The target was a GyrI-like domain-containing protein from Bacillaceae.

Target sequence: MITRNIKVKKIGELKLIGIRVVCPGDQYIIEIPKAASKLKERVHEIKDLINKQIQLGAFIAEDTTGDLDGYWVGMEVEKIEVIPPGMVSLTIPPQTYVSSFYQGTNHGIRDAYRDMHEWAEINGYARRRDLWHLEKFYRFDSGEQVEVELLDTVESK

Starting minibinder sequence: MTFAEIFEEMVESGNDDFDELYERLLAAARTPEARARLEELAAFFDQAQPYAFIIMSSRNGRDWLRKVLREIDELDQ

Predicted complex (target, then binder):
Amino acid sequence: MITRNIKVKKIGELKLIGIRVVCPGDQYIIEIPKAASKLKERVHEIKDLINKQIQLGAFIAEDTTGDLDGYWVGMEVEKIEVIPPGMVSLTIPPQTYVSSFYQGTNHGIRDAYRDMHEWAEINGYARRRDLWHLEKFYRFDSGEQVEVELLDTVESK
Amino acid sequence: MTFAEIFEEMVESGNDDFDELYERLLAAARTPEARARLEELAAFFDQAQPYAFIIMSSRNGRDWLRKVLREIDELDQ
Repeated sequence: MITRNIKVKKIGELKLIGIRVVCPGDQYIIEIPKAASKLKERVHEIKDLINKQIQLGAFIAEDTTGDLDGYWVGMEVEKIEVIPPGMVSLTIPPQTYVSSFYQGTNHGIRDAYRDMHEWAEINGYARRRDLWHLEKFYRFDSGEQVEVELLDTVESK
Repeated sequence: MTFAEIFEEMVESGNDDFDELYERLLAAARTPEARARLEELAAFFDQAQPYAFIIMSSRNGRDWLRKVLREIDELDQ
């Protein structure tokens, strides 16, 4: 068995401006890419961007209620001052993550998650499904090619 | 165990891996009709990548999956 290049990262506070997606579960496959495309078209409206080439996905992987439900597609900003119409902000506290970078087709992401979760278990990192999970997209287009950092939140050792 | 019960057991254990769920569901299936619907569900998750994780892990995703699995349980009589 070949160990993948998976590592642990601590990331400080993240401030996002973007679009929150809440929909029936089978509709995420339609609504998330729609929100991502809309955000890309409107990126020029967002001030203080850290990197306009990177979109982040964020969600909590445990049952949630109210304002914590859904999937956020967002852009990282240095500060949240002005929120464009139809957008929301999200502040993610400092967290510890197991990180796996994946490059390939969309069809390989499920295997990448399985490998990452197995690595975390073998290495004694307990997943925090009640905290923010992140996906950091360096490339995501309609051609099904993706470059993404998967960031699974874990207990600090 | 019903398909819905198998799913709830995985949710309680914090296991959000669709492929493990699918293996357990296929192993429990008793009728060809239920197996055919489980194969359709697997095809949906293949099409749903990269979003399979949010579907397995979110409240709205789990609610939808509960509904689907109850429907498939009815075919496994």

All structures and effects on binding here were computational predictions, not measurements.

The first round changed binder aspartate 16 to histidine. This loop aspartate had formed salt bridges with target Arg127 and Arg129. Carrying the edit, the binder was predicted to bind about as well as its parent, the starting design, which was retained. The histidine hydrogen-bonded to Arg127 and rested against Arg129, so polar contacts could apparently replace the charge pairing.

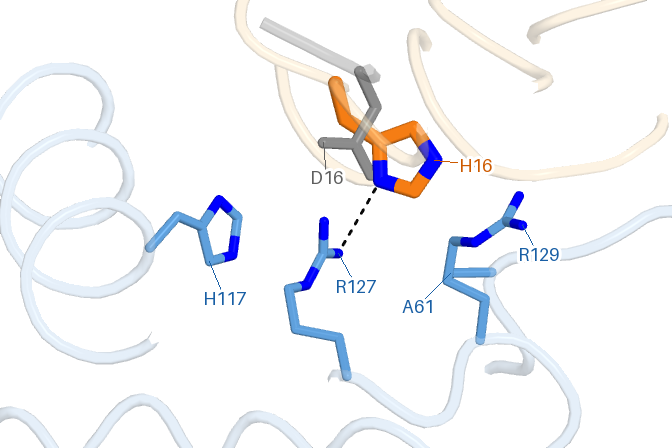
Binder aspartate 16 to histidine, with the old side chain gray, the new one orange, and target residues including Arg127 and Arg129 blue. Only one of the repeated predictions is pictured each time, with dashes for its possible hydrogen bonds; the text follows the consensus of the predictions, so the two can differ.

Round two changed binder aspartate 16 to leucine and phenylalanine 45 to methionine. Phe45, in helix 3, had hydrogen-bonded through its backbone to target Arg110. With both in place, predicted binding was weaker, and the parent stayed. Both new residues only grazed the target. Leucine cannot pair with arginines, a plausible cost, though either edit could have been responsible.

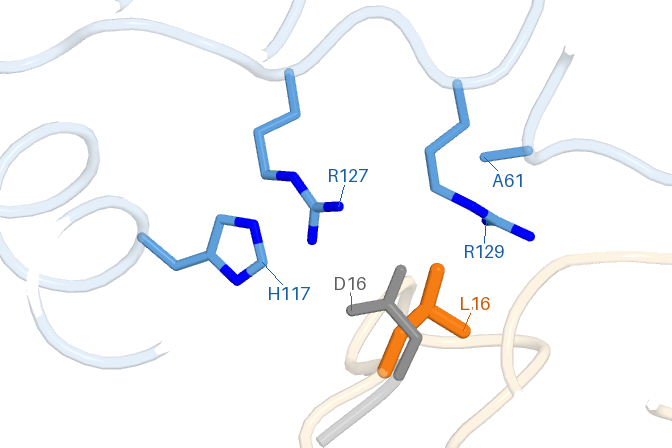
Binder aspartate 16 to leucine, near target Ala61, Arg127 and Arg129.

Round three changed binder phenylalanine 18 to leucine in helix 2 and tyrosine 51 to histidine in helix 4. Phe18 had brushed target Arg110, while Tyr51 lay against target Ile29, Ile32 and Pro33. The computed verdict was destabilizing, and the pair was dropped. Leu18 settled against Arg110, but His51 lost Ile29. A smaller, more polar ring may have covered that hydrophobic patch less well.

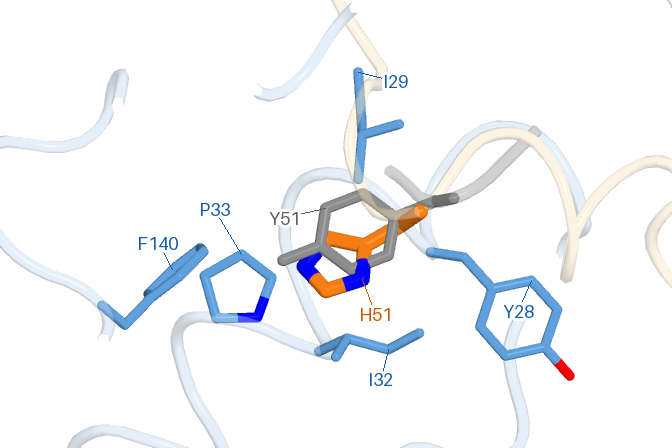
Binder tyrosine 51 to histidine, near target Ile29, Ile32 and Pro33.

Round four changed arginine 59 to asparagine and asparagine 60 to glutamine in binder helix 5. The old residues had hydrogen-bonded to the target backbone at Thr64 and Cys23, respectively. The edits were expected to strengthen the complex, and this design became the parent. Both new residues hydrogen-bonded to target Asp69, and Asn59 also bonded to the backbone of target Asp63. Amides donate hydrogen bonds readily to carboxylates, which may have helped.

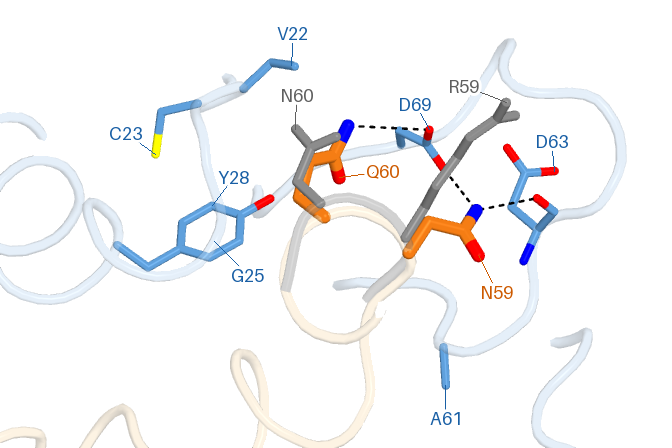
Binder arginine 59 to asparagine and asparagine 60 to glutamine, near target Cys23, Asp63 and Asp69.

Round five returned binder glutamine 60 to asparagine, shortening a side chain that touched target Asp69. Modelled binding was preserved, and the parent kept its glutamine. Asn60 bonded instead to the target backbone at Cys23 and Gly25. Since either amide served, the previous gain probably came from the edit at position 59.

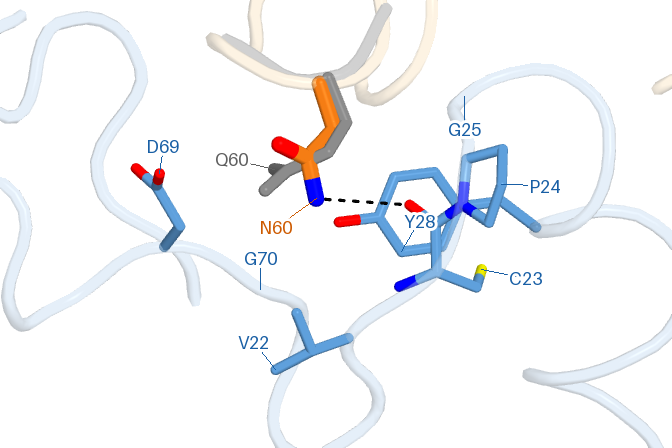
Binder glutamine 60 to asparagine, near target Cys23, Gly25 and Asp69.

Round six changed binder phenylalanine 53 to asparagine and arginine 62 to leucine. Phe53, in helix 4, had nestled among target Phe59, Tyr113, His117 and His133; Arg62, in helix 5, had bonded to the backbone of target Ala61. Predicted affinity trailed that of the parent, which was kept. Asn53 retained only Tyr113, and Leu62 made no lasting contact. Lost aromatic packing, the lost hydrogen bond, or both could explain the decline.

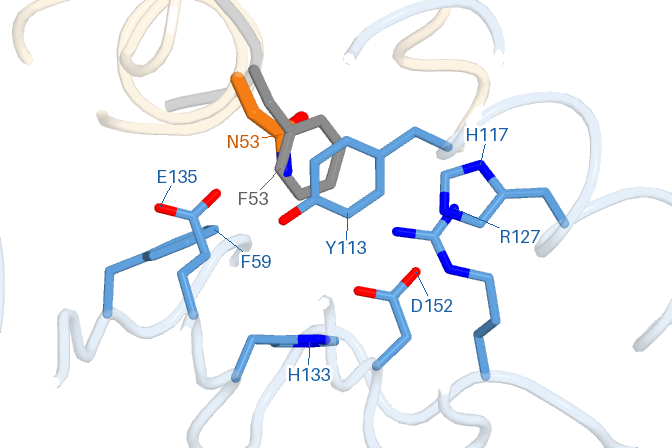
Binder phenylalanine 53 to asparagine, near target Phe59, Tyr113, His117 and His133.

Round seven changed binder aspartate 16 to tyrosine and aspartate 19 to tyrosine. Asp16 had paired with target Arg127, and Asp19, in helix 2, with target Arg110 and Arg114. Carrying both tyrosines, the design was predicted to be a weaker binder and was set aside. Tyr16 touched target Ala61 and Arg129 and hydrogen-bonded to target Glu62, while Tyr19 leaned on Arg110. These contacts apparently did not repay the lost salt bridges.

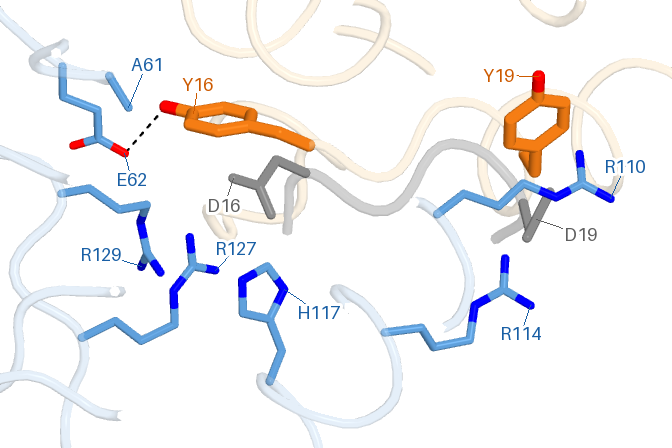
Binder aspartates 16 and 19 to tyrosine, near target Glu62, Arg110, Arg114 and Arg127.

Round eight changed phenylalanine 53 to arginine and serine 57 to threonine in binder helix 4. Phe53 had occupied the target's aromatic cluster, and Ser57 had touched its Phe59. With these edits in place, computed binding was stronger, giving a new parent. Arg53 still lay against target Phe59 and Tyr113, hydrogen-bonded to Tyr113 and His117, and formed a salt bridge with target Asp152. Thr57 reached both Phe59 and target Ala61. Arginine's long stem and polar tip, or threonine's extra methyl group, could have supplied the gain.

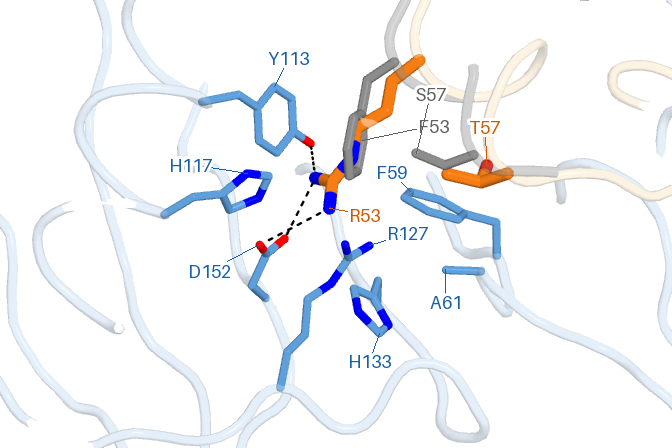
Binder phenylalanine 53 to arginine and serine 57 to threonine, near target Phe59, Ala61, Tyr113 and Asp152.

Round nine changed binder aspartate 16 to glutamine and arginine 53 to isoleucine, replacing the partners of target Arg127 and Asp152. The predicted effect was neutral, so the parent stood. Gln16 hydrogen-bonded to Arg127 and the backbone of target Ala61, while Ile53 kept the packing on target Phe59 and Tyr113. Unless the edits offset each other, packing at position 53 seemed more important than charge.

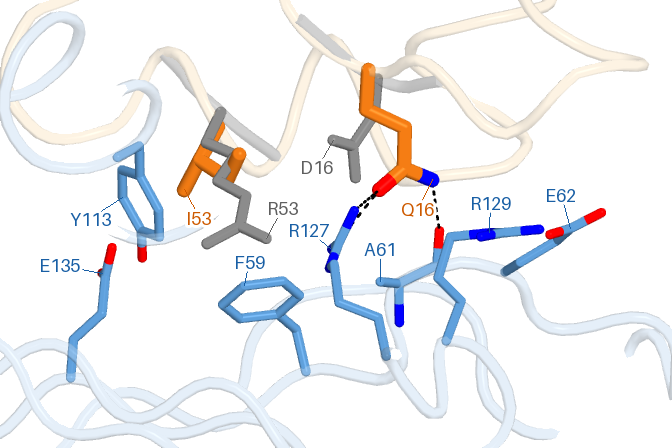
Binder aspartate 16 to glutamine and arginine 53 to isoleucine, near target Phe59, Tyr113 and Arg127.

Round ten changed binder aspartate 19 to tryptophan and threonine 57 to tyrosine. Asp19 had bridged target Arg110 and Arg114, and Thr57 had touched target Phe59 and Ala61. Modelled binding was diminished, and neither edit was kept. Tyr57 had the same partners as threonine, while Trp19 merely rested on Arg110, which also lost its salt bridge to binder Asp46. Disrupted charge pairing was a likely cause, although tyrosine's bulk could have contributed.

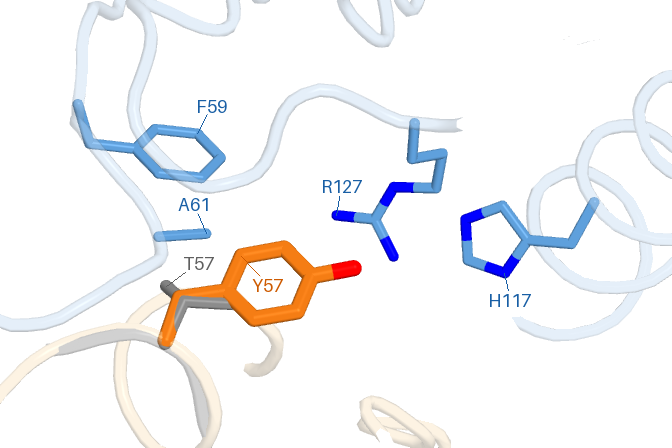
Binder threonine 57 to tyrosine, near target Phe59 and Ala61.

Round eleven changed binder aspartate 16 to lysine and proline 50 to alanine. Asp16 had paired with target Arg127; Pro50, in helix 4, had sat against target Asn106 and Phe137. Predicted affinity fell far below the parent's, and the pair was discarded. Both replacements made only glancing contact. Lysine brought positive charge toward target arginines and alanine offered less packing surface, so both may have hurt.

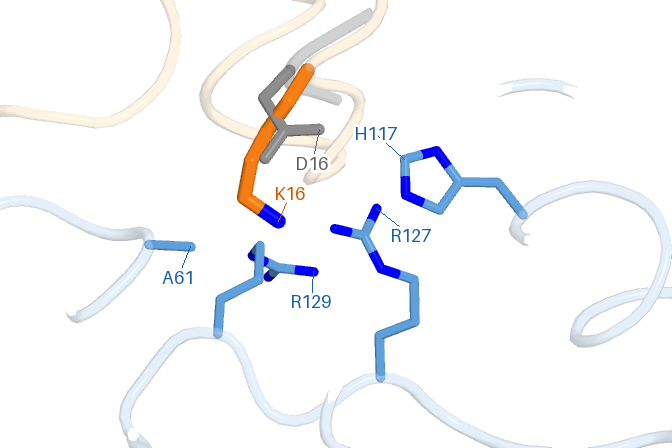
Binder aspartate 16 to lysine, near target Ala61, Arg127 and Arg129.

Round twelve changed binder phenylalanine 45 to leucine and tyrosine 51 to lysine. Phe45 had skimmed target Arg110, whereas Tyr51 had contacted target Ile32, Pro33, Tyr71 and Phe137. Carrying these edits, the binder was predicted to be far weaker, and the parent remained. Leu45 had no persistent partner, and Lys51 kept only Ile32. As in round three, losing the tyrosine from a hydrophobic patch was the likelier cause, though neither round isolated it.

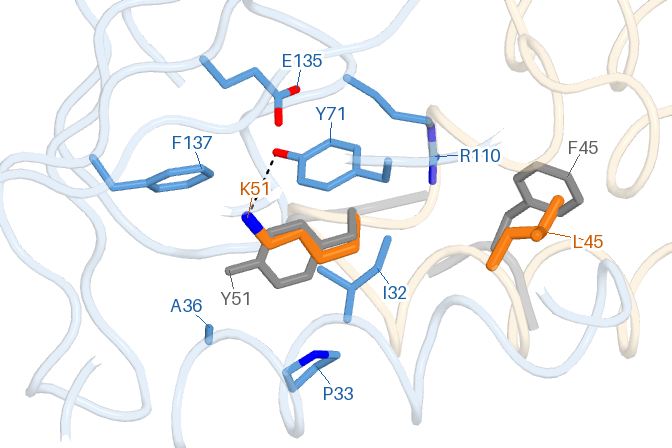
Binder phenylalanine 45 to leucine and tyrosine 51 to lysine, near target Ile32, Pro33, Tyr71 and Arg110.

Round thirteen changed serine 13 to glutamate in binder helix 1, where the serine had no regular contact with the target. With the edit in place, predicted binding was about the same, and the parent was retained. Glutamate found no partner either, suggesting that added negative charge did little away from the interface.

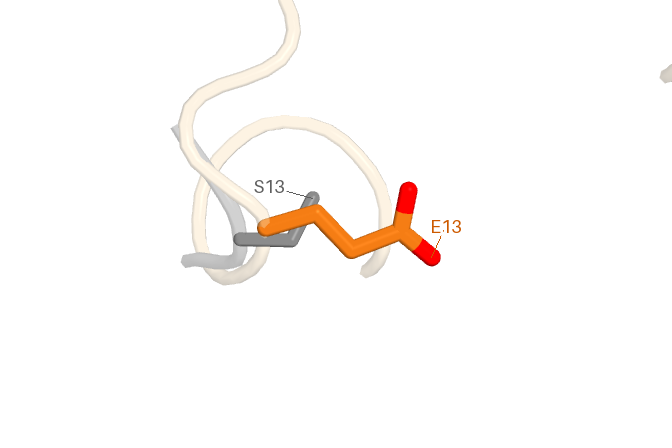
Binder serine 13 to glutamate, with no target residue close enough to draw.

Round fourteen changed binder proline 50 to isoleucine, at the site touching target Asn106 and Phe137. The computed verdict was stabilizing, and this design became the parent. Ile50 packed against target Ile109, Glu135 and Phe137, while binder Tyr51 traded target Tyr71 and Phe137 for Ile29, and binder Asp17 gained a salt bridge to target Arg114. The larger, branched side chain probably filled space that proline and alanine could not.

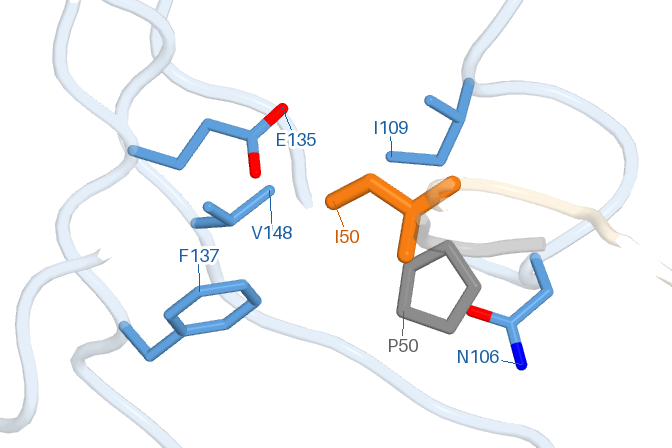
Binder proline 50 to isoleucine, near target Asn106, Ile109, Glu135 and Phe137.

Round fifteen changed aspartate 16 to glutamate and glutamine 49 to glycine, both in binder loops. Asp16 had paired with target Arg127, and Gln49 had hydrogen-bonded to target Asn106. The edits were expected to leave the complex about as stable and were not adopted. Glu16 formed salt bridges with target Arg127 and Arg129. Gly49 scarcely met the target, but the backbone of binder Ile50 now bonded to Asn106, perhaps compensating.

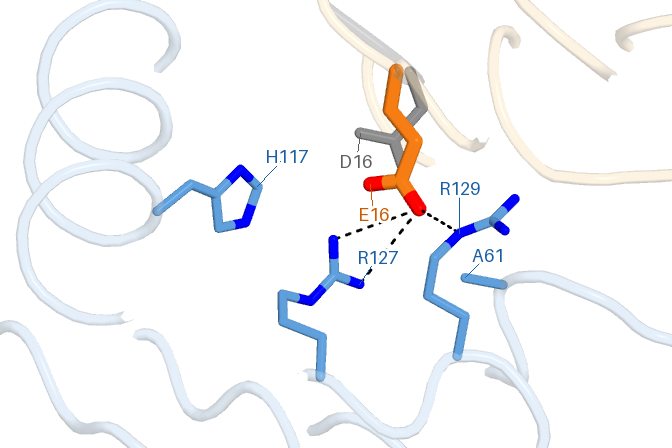
Binder aspartate 16 to glutamate, near target Arg127 and Arg129.

Round sixteen changed binder glutamine 49 to glycine alone, again at the contact with target Asn106. Modelled binding was preserved, and the parent stayed. Gly49 made only faint contact, and the Ile50 backbone bond reappeared. The glutamine side chain thus seemed dispensable, and the preceding round had probably not concealed a gain from Glu16.

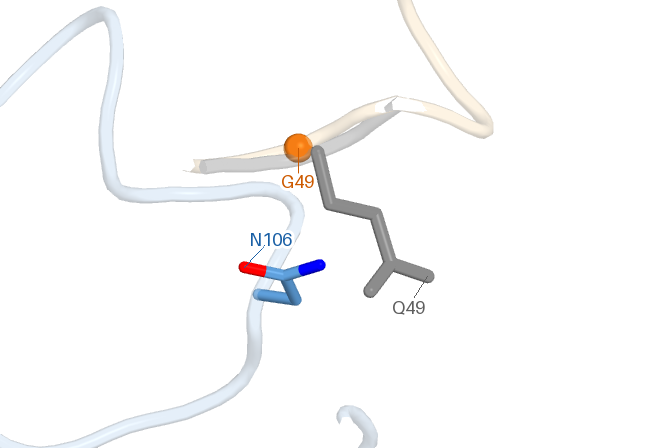
Binder glutamine 49 to glycine, near target Asn106.

The best design came from round fourteen and was predicted to bind far better than the start. It carried proline 50 to isoleucine, phenylalanine 53 to arginine, serine 57 to threonine, arginine 59 to asparagine and asparagine 60 to glutamine.

Final sequence: MTFAEIFEEMVESGNDDFDELYERLLAAARTPEARARLEELAAFFDQAQIYARIIMTSNQGRDWLRKVLREIDELDQ

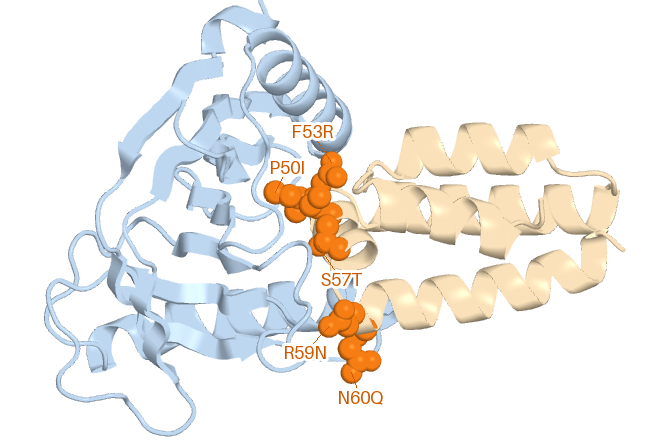
The final complex, with the target pale blue, the binder pale orange, and side chains that differ from the start as orange spheres.

The predictions favored a binder whose helix 4 covered the target's hydrophobic and aromatic surface. That meant isoleucine at 50, tyrosine at 51, and a residue at 53 able to pack against both target Phe59 and Tyr113, as arginine, isoleucine and phenylalanine did. Threonine suited position 57, and binder Ile54, never edited, lay against target Tyr28, Phe59 and Tyr71. In helix 5, they favored asparagine at 59, near target Asp63 and Asp69, and accepted either amide at 60.

Facing the target's arginines, the predictions favored aspartate at binder position 19 and an acid, histidine or glutamine at 16. They disfavored designs with leucine, tyrosine or lysine at 16, large aromatics at 19, alanine at 50, histidine or lysine at 51, or asparagine at 53. Each of those cautions came from paired edits, but together they suggested keeping the hydrophobic surface filled and the neighboring arginines supplied with polar partners.